Mutations in a nanobody designed against a bacterial mRNA interferase

The target was a bacterial mRNA interferase, shown with this sequence: MATFVPRKGDFVELSFRPDHGHEQHGRRPALVVSNDLFQRATGLCVVCPITRTDRKHPFHVPIPAGLGVDGVVLTDQVRSVDARAREARRLGRAPDALLDEVLAILDAVLF

The starting nanobody, numbered sequentially along its chain, was: QVQLQESGGGLVQAGGSLRLSCAASGNISKISNMGWYRQAPGKEREFVAAIYLTGTTLYADSVKGRFTISRDNAKNTVYLQMNSLKPEDTAVYYCASVVYNYWGQGTQVTVSS

Predicted complex (target, then binder):
């Protein structure tokens, strides 16, 4: 069992190999955007994937330099995942400004 | 919810400089990735520059090195400093937060040769 419980604002690394089956693409970074209540209630977390390819899309949020995680946060690819099954590991914490921007964009998308 | 008001447009000679301002009011806690777009007659609106809450900036290739976007959080104002202006920069310039579909009324910039 994983000893790590994702929190809103964590940068995490996720695996696409949730079982003993076929190899998937490797581990990919993501930003956790779900709160603790949702995660405890469902066993899932909601994440925005991170990619190094910056297409200058208004829904993609650049990550500031110096955080150990590079690229852009893909708010348009937000998804629910089982972090334990995907062997989530913490890579660090997003600065409040980055998390606030991602959450503001998700709010704009949903409402 | 959010009102965006541009100012600072006008007529300028090629090679000159101009600074545009965009004042935001209303429920500004919802503003994300403020930016500038422009539209020349007969053309589609195009991206010029954006600034994120993190302070990170992004520019269209056509203006990189000549234009600078900045933000004054105390005044809820975003600026576009435009240097080394060219006639092809002539357009109506719009301040926007595209993800919320908030747009200003636009300000005319005309660069004469």
């Amino acid at each position: 069992m994983a000893t790590f419980v994702p929190r809103k604002g964590d940068f995490v690394e996720l695996s696409f190999r949730p079982d003993h089956g076929h190899e998937q693409h490797g581990r990919r970074p993501a930003l956790v955007v779900s709160n603790d209540l949702f995660q405890r209630a469902t066993g899932l977390c909601v994440v925005c994937p991170i990619t190094r390819t910056d297409r200058k899309h208004p829904f993609h949020v650049p990550i500031p330099a110096g955080l150990g995680v590079d690229g852009v946060v893909l708010t348009d690819q937000v998804r629910s995942v089982d972090a334990r099954a995907r062997e989530a590991r913490r890579l660090g914490r997003a600065p409040d400004a980055l998390l606030d921007e991602v959450l503001a964009i998700l709010d704009a998308v949903l409402f | 919810q959010v009102q965006l008001q541009e100012s600072g447009g006008g007529l300028v000679q090629a090679g000159g400089s101009l600074r545009l301002s965009c004042a935001a009011s209303g429920n500004i806690s919802k503003i994300s990735n403020m930016g500038w777009y422009r539209q020349a007659p007969g053309k589609e609106r195009e991206f010029v520059a954006a600034i994120y809450l993190t302070g990170t900036t992004l520019y269209a290739d056509s203006v990189k090195g000549r234009f600078t976007i900045s933000r004054d959080n105390a005044k809820n104002t975003v600026y576009l400093q435009m240097n080394s202006l060219k006639p092809e920069d002539t357009a109506v310039y719009y301040c926007a937060s595209v993800v919320y579909n908030y747009w200003g009324q636009g300000t005319q910039v005309t660069v004469s040769s």

All structures and binding effects described here were predicted by computation, and none is an experimental finding.

In step 1, V99N made the nanobody less likely to bind, by the model. Val99 in CDR3 had rested against Pro58, Phe59 and Ile105 of the target, whereas the asparagine variant could not be placed with confidence. A polar amide was probably a poor match for this hydrophobic patch, and valine was retained.

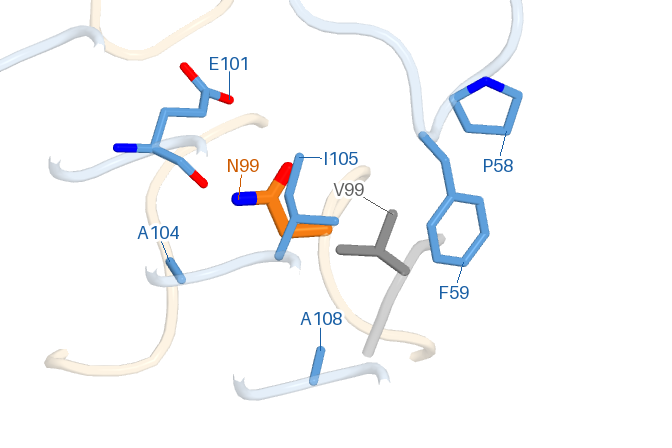
V99N laid onto the earlier pose near target Pro58, Phe59 and Ile105, with the old side chain gray, the new one orange and target residues blue. Throughout, dashed lines are the polar contacts of just the one model drawn; the text goes by what most predictions agree on, which may be fewer bonds.

Step 2, Y59F, had a neutral predicted effect. Tyr59 in CDR2 formed a hydrogen bond to target Lys56 through its backbone, and phenylalanine did the same. The tyrosine hydroxyl thus appeared dispensable, but the mutation was not adopted.

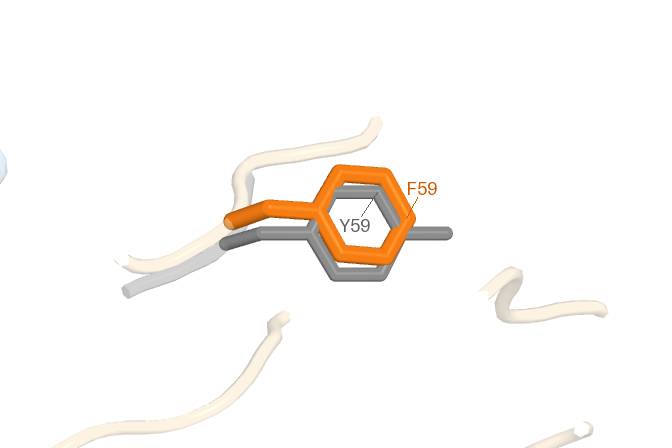
Y59F, with no target residue near enough to be drawn.

With V98P in step 3, the nanobody was predicted to bind more tightly. Both valine and proline at this CDR3 position lay against target Pro58, so the contacts did not explain the gain. Proline restricts the backbone and may have held the short loop in a suitable shape. This variant became the best design so far.

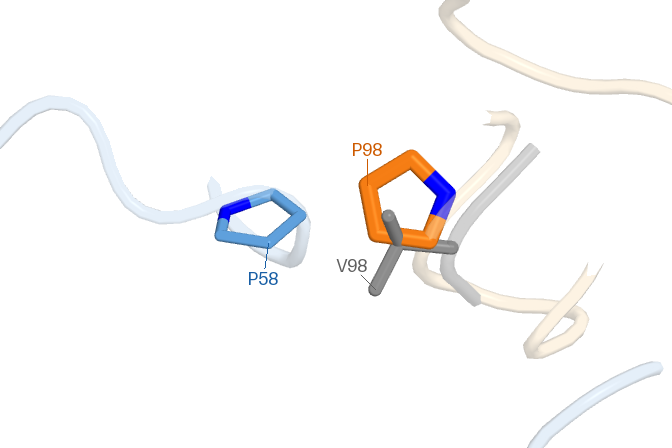
V98P beside target Pro58.

Step 4 introduced V99I, which was far inferior by the score and was discarded. Valine's contacts with target Pro58, Phe59 and Ile105 gave way to an uncertain binding arrangement. Isoleucine is also hydrophobic and only one carbon larger. Together with the asparagine result, this suggested that the site was selective for size and shape as well as nonpolar character.

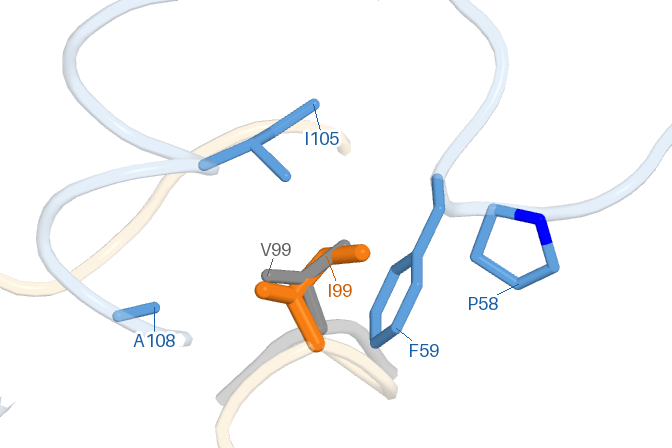
V99I among target Pro58, Phe59, Ile105 and Ala108.

The predicted effect of L58F in step 5 was strongly negative. Leu58 in CDR2 had leaned on target Lys56, but no reliable complex emerged with phenylalanine. A rigid, bulky ring may have been hard to accommodate beside the charged target residues Asp54 and Lys56. The mutation was dropped.

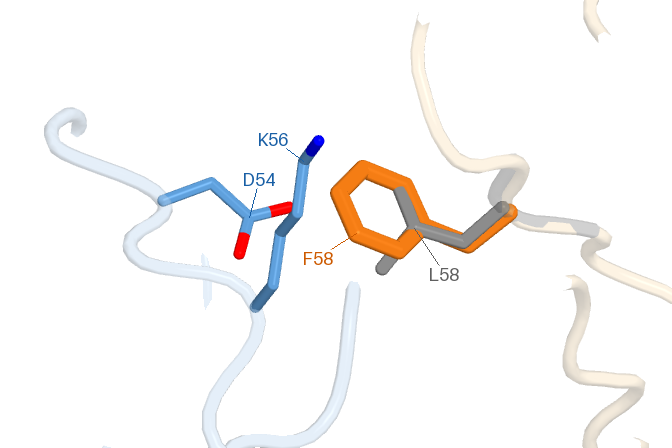
L58F near target Asp54 and Lys56.

In step 6, N33A left the nanobody much less likely to bind, by the model, and was rejected. Asn33 in CDR1 had linked two parts of the target, with a side-chain hydrogen bond to the backbone of Pro58 and a backbone hydrogen bond to Glu101. The position of the alanine variant on the target was uncertain. Removing the amide plausibly removed an anchor for the loop.

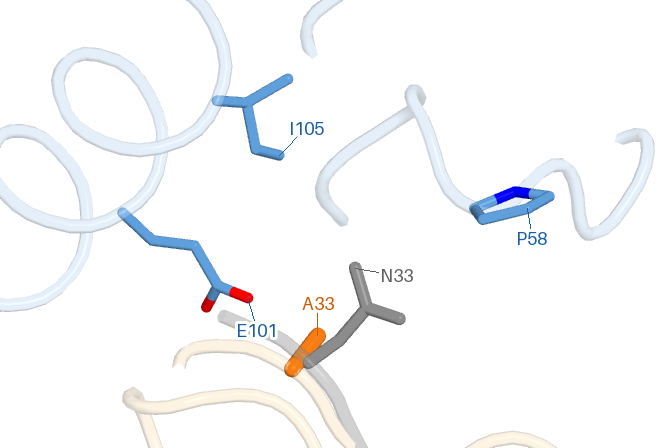
N33A laid onto the earlier pose near target Pro58, Glu101 and Ile105.

L58N, in step 7, was predicted to bind much more tightly. Like leucine, asparagine lay against target Lys56, but it also formed hydrogen bonds to that residue and to target Asp54. Its compact amide can both donate and accept such bonds, which probably suited this charged loop better than either leucine or phenylalanine. The gain came despite the loss of two salt bridges, from binder Lys30 to target Asp107 and from binder Asp61 to target Lys56, and of the contact between binder Tyr52 and target Val61. The best design so far now carried V98P+L58N.

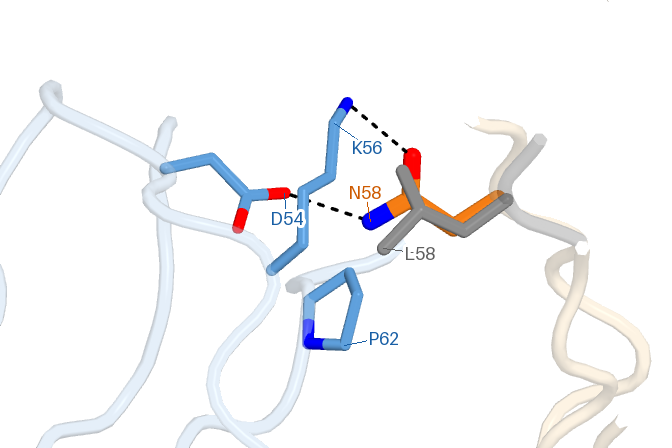
L58N with target Asp54, Lys56 and Pro62.

Step 8 tested Y52N, and the result was far inferior by the score. Tyr52 in CDR2 had sat against Pro62 and Glu101 of the target, while the asparagine variant had no dependable placement. Aromatic rings stack well on proline, and a small amide probably could not replace that broad surface. Tyrosine stayed.

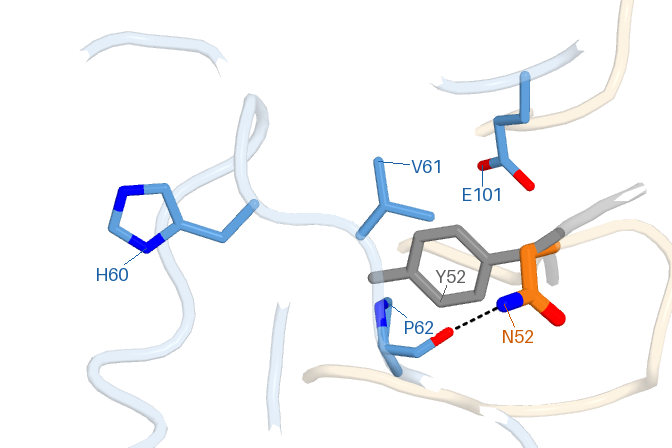
Y52N near target His60, Val61, Pro62 and Glu101.

In step 9, T54Y had a negative predicted effect. Thr54 in CDR2 touched target Pro64, Ala97 and Leu98. Tyrosine kept these contacts, reached Val61 and Glu101 as well, and formed a hydrogen bond to the backbone of Pro62. However, binder Thr56 lost its contact with target Pro62. The large ring may have displaced its neighbor or strained the loop, so a richer set of contacts did not make a better design, and threonine was kept.

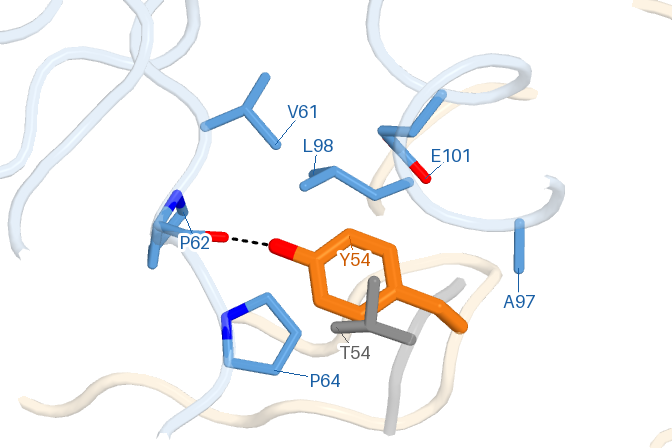
T54Y among target Val61, Pro62, Pro64, Ala97, Leu98 and Glu101.

P98E in step 10 was predicted to bind much more weakly and was not retained. Glutamate still touched target Pro58, as proline had, but binder Asn58 lost its hydrogen bond to target Lys56. Likely costs were a more flexible CDR3 and a charge placed against a nonpolar ring.

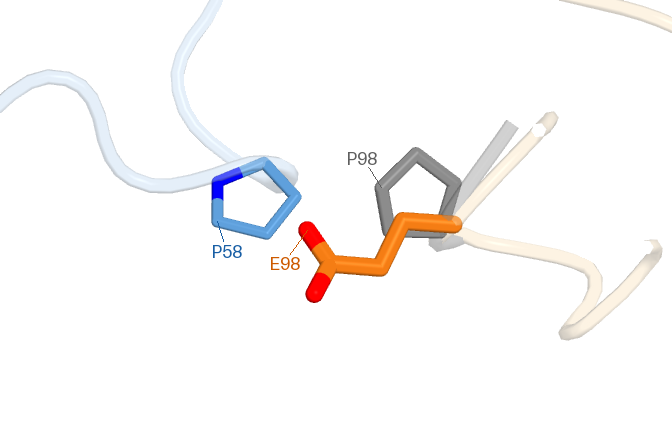
P98E beside target Pro58.

For N33E in step 11, the predicted effect was strongly negative. In the model used for this comparison, Asn33 only grazed target Pro58, Glu101 and Ile105, while glutamate made a backbone hydrogen bond to Glu101. These contacts did not account for the decline. Glutamate cannot donate a side-chain hydrogen bond to the target backbone, and its charge may have been repelled by Glu101. Asparagine remained in place.

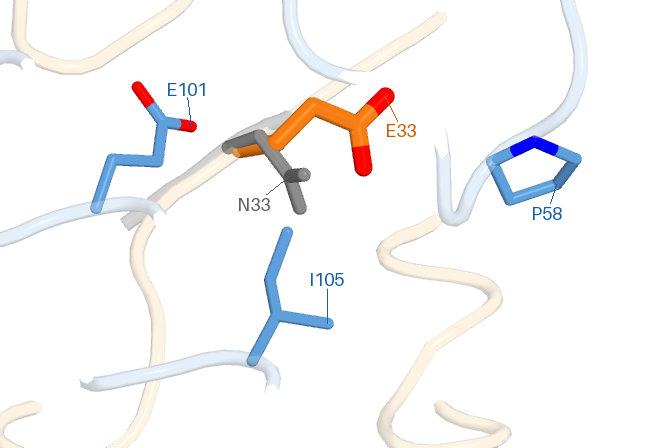
N33E near target Pro58, Glu101 and Ile105.

Step 12, S32A, was superior by the score. Ser32 in CDR1 had formed a hydrogen bond to target Glu101 in the starting design, but by this stage it simply rested against that residue. Alanine preserved the contact and added one with Ile105 on the same helix. A methyl group probably fitted this partly nonpolar surface better than a hydroxyl without a partner. The best design so far became S32A+L58N+V98P.

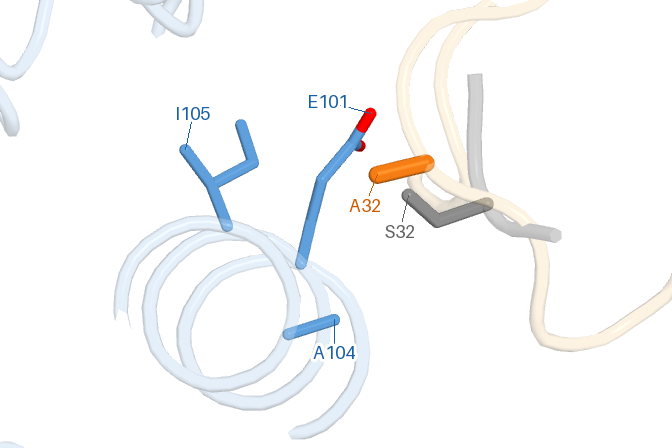
S32A with target Glu101, Ala104 and Ile105.

In step 13, P98L made binding much less likely, by the model. Leucine maintained the contact with target Pro58, but binder Val99 lost its own. Farther away, binder Phe47 separated from target Lys56, and binder Asn58 lost its hydrogen bond to target Asp54. Since valine, glutamate and leucine all trailed proline while touching the same residue, loop shape seemed to matter more here than hydrophobicity. Proline was kept.

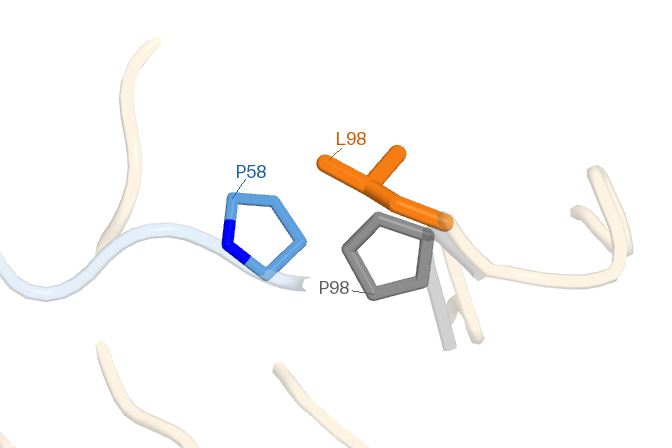
P98L beside target Pro58.

Y59D in step 14 was about equal by the score and was not carried forward. Tyr59 made only marginal contact with target Lys56 at this stage, and aspartate formed a backbone hydrogen bond to it. The tolerance of both phenylalanine and aspartate suggested that this side chain contributed little to the interface.

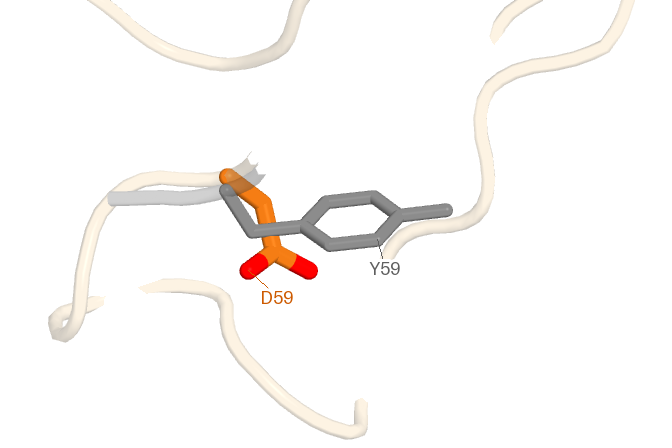
Y59D, with no target residue near enough to be drawn.

With Y52K in step 15, the nanobody was predicted to bind far more weakly, and the mutation was rejected. Tyrosine had covered target Pro62 and Glu101, but the model could not settle on a complex for lysine. Although lysine could in principle pair with Glu101, it lacks a flat ring, as does asparagine. Both results pointed to a preference for aromatic packing.

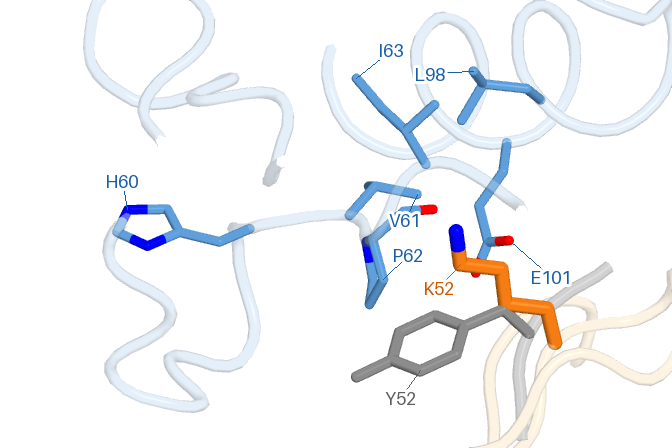
Y52K laid onto the earlier pose near target His60, Val61, Pro62 and Glu101.

The predicted effect of N101G in step 16 was negligible. Neither asparagine nor glycine at this CDR3 position touched the target consistently, which probably explained the tolerance. Binder Leu53 lost its contact with target Asp100 at no evident cost. The best design so far was unchanged.

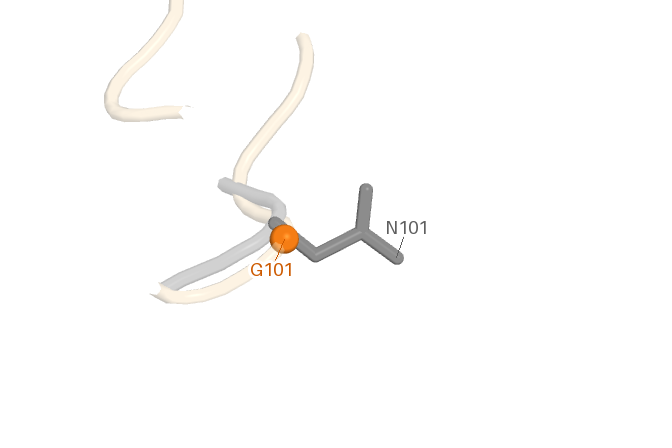
N101G, with no target residue near enough to be drawn.

Step 17, L53I, was far inferior by the score. Leu53 in CDR2 lay along target Asp100 and Glu101, with a backbone hydrogen bond to the latter. Isoleucine kept both interactions with Glu101 but touched Ala97 in place of Asp100, and binder Ala32 lost its contacts with target Glu101 and Ile105. A salt bridge from binder Lys30 to target Asp107 and a hydrogen bond from binder Tyr100 to the backbone of target Ala104 reappeared but did not compensate. Branching closer to the backbone may have shifted how CDR1 and CDR2 met the helix, and leucine was retained.

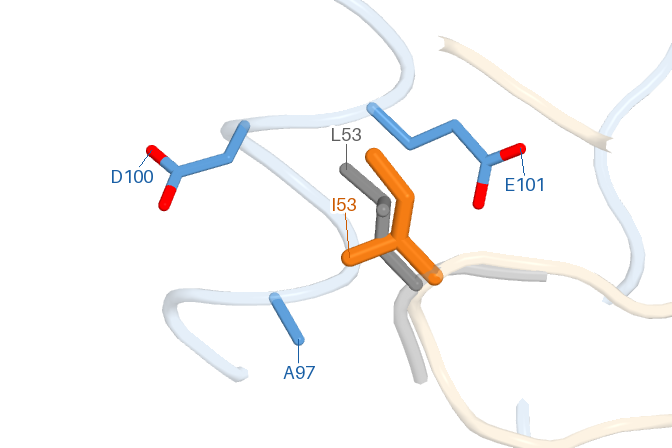
L53I against target Ala97, Asp100 and Glu101.

In step 18, N33P was predicted to bind more weakly and was discarded. Asn33 formed hydrogen bonds to the target's Pro58 backbone and to Glu101, whereas proline only brushed those residues and Ile105. Binder Tyr52 regained contact with target Val61, but binder Ala32 lost target Ile105. Proline has neither a side-chain amide nor a backbone NH, which probably explained the missing bonds, although its penalty was smaller than that of alanine or glutamate.

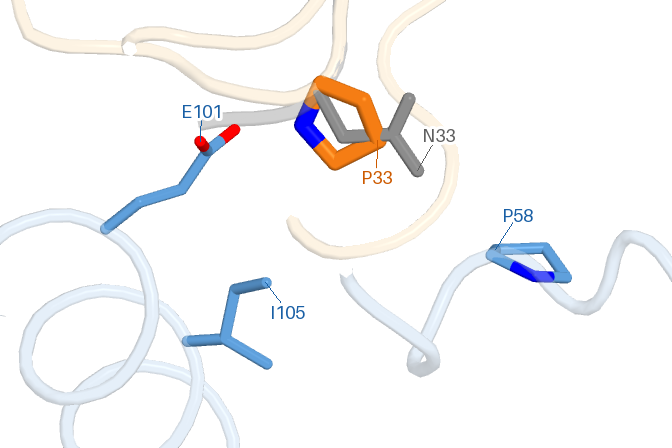
N33P near target Pro58, Glu101 and Ile105.

The best design overall carried S32A+L58N+V98P. It was predicted to bind much more tightly than the starting nanobody, and its interface was modelled with confidence. Its sequence was: QVQLQESGGGLVQAGGSLRLSCAASGNISKIANMGWYRQAPGKEREFVAAIYLTGTTNYADSVKGRFTISRDNAKNTVYLQMNSLKPEDTAVYYCASPVYNYWGQGTQVTVSS

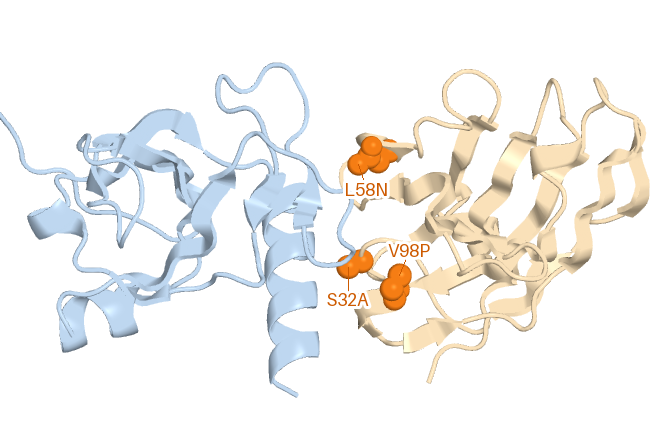
The final complex, with the target pale blue, the nanobody pale orange and the side chains that differ from the start as orange spheres.

Overall, the predictions favored compact polar groups where the target offered hydrogen bonds and closely fitted side chains elsewhere. Binder Asn58 served the charged loop by bonding to target Asp54 and resting on Lys56, which binder Phe47 also touched. Binder Asn33 bridged the target's Pro58 backbone and Glu101. The target's hydrophobic patch of Pro58, Phe59 and Ile105 favored a small nonpolar valine at binder position 99, preceded by a rigid proline at 98. Target Pro62 favored the aromatic Tyr52, with Thr56 alongside. The target helix from Ala97 to Ala108 was met by the binder's small Ala32 and Thr54, by Leu53 and by Tyr100, although Thr56, Phe47 and Tyr100 were never varied.

The predictions argued against added bulk at binder positions 54, 58 and 99, a polar residue at 99, glutamate at 33 or 98, isoleucine at 53, and giving up the amide at 33, the aromatic ring at 52 or the proline at 98. Binder positions 59 and 101 tolerated the substitutions tried, with no predicted gain.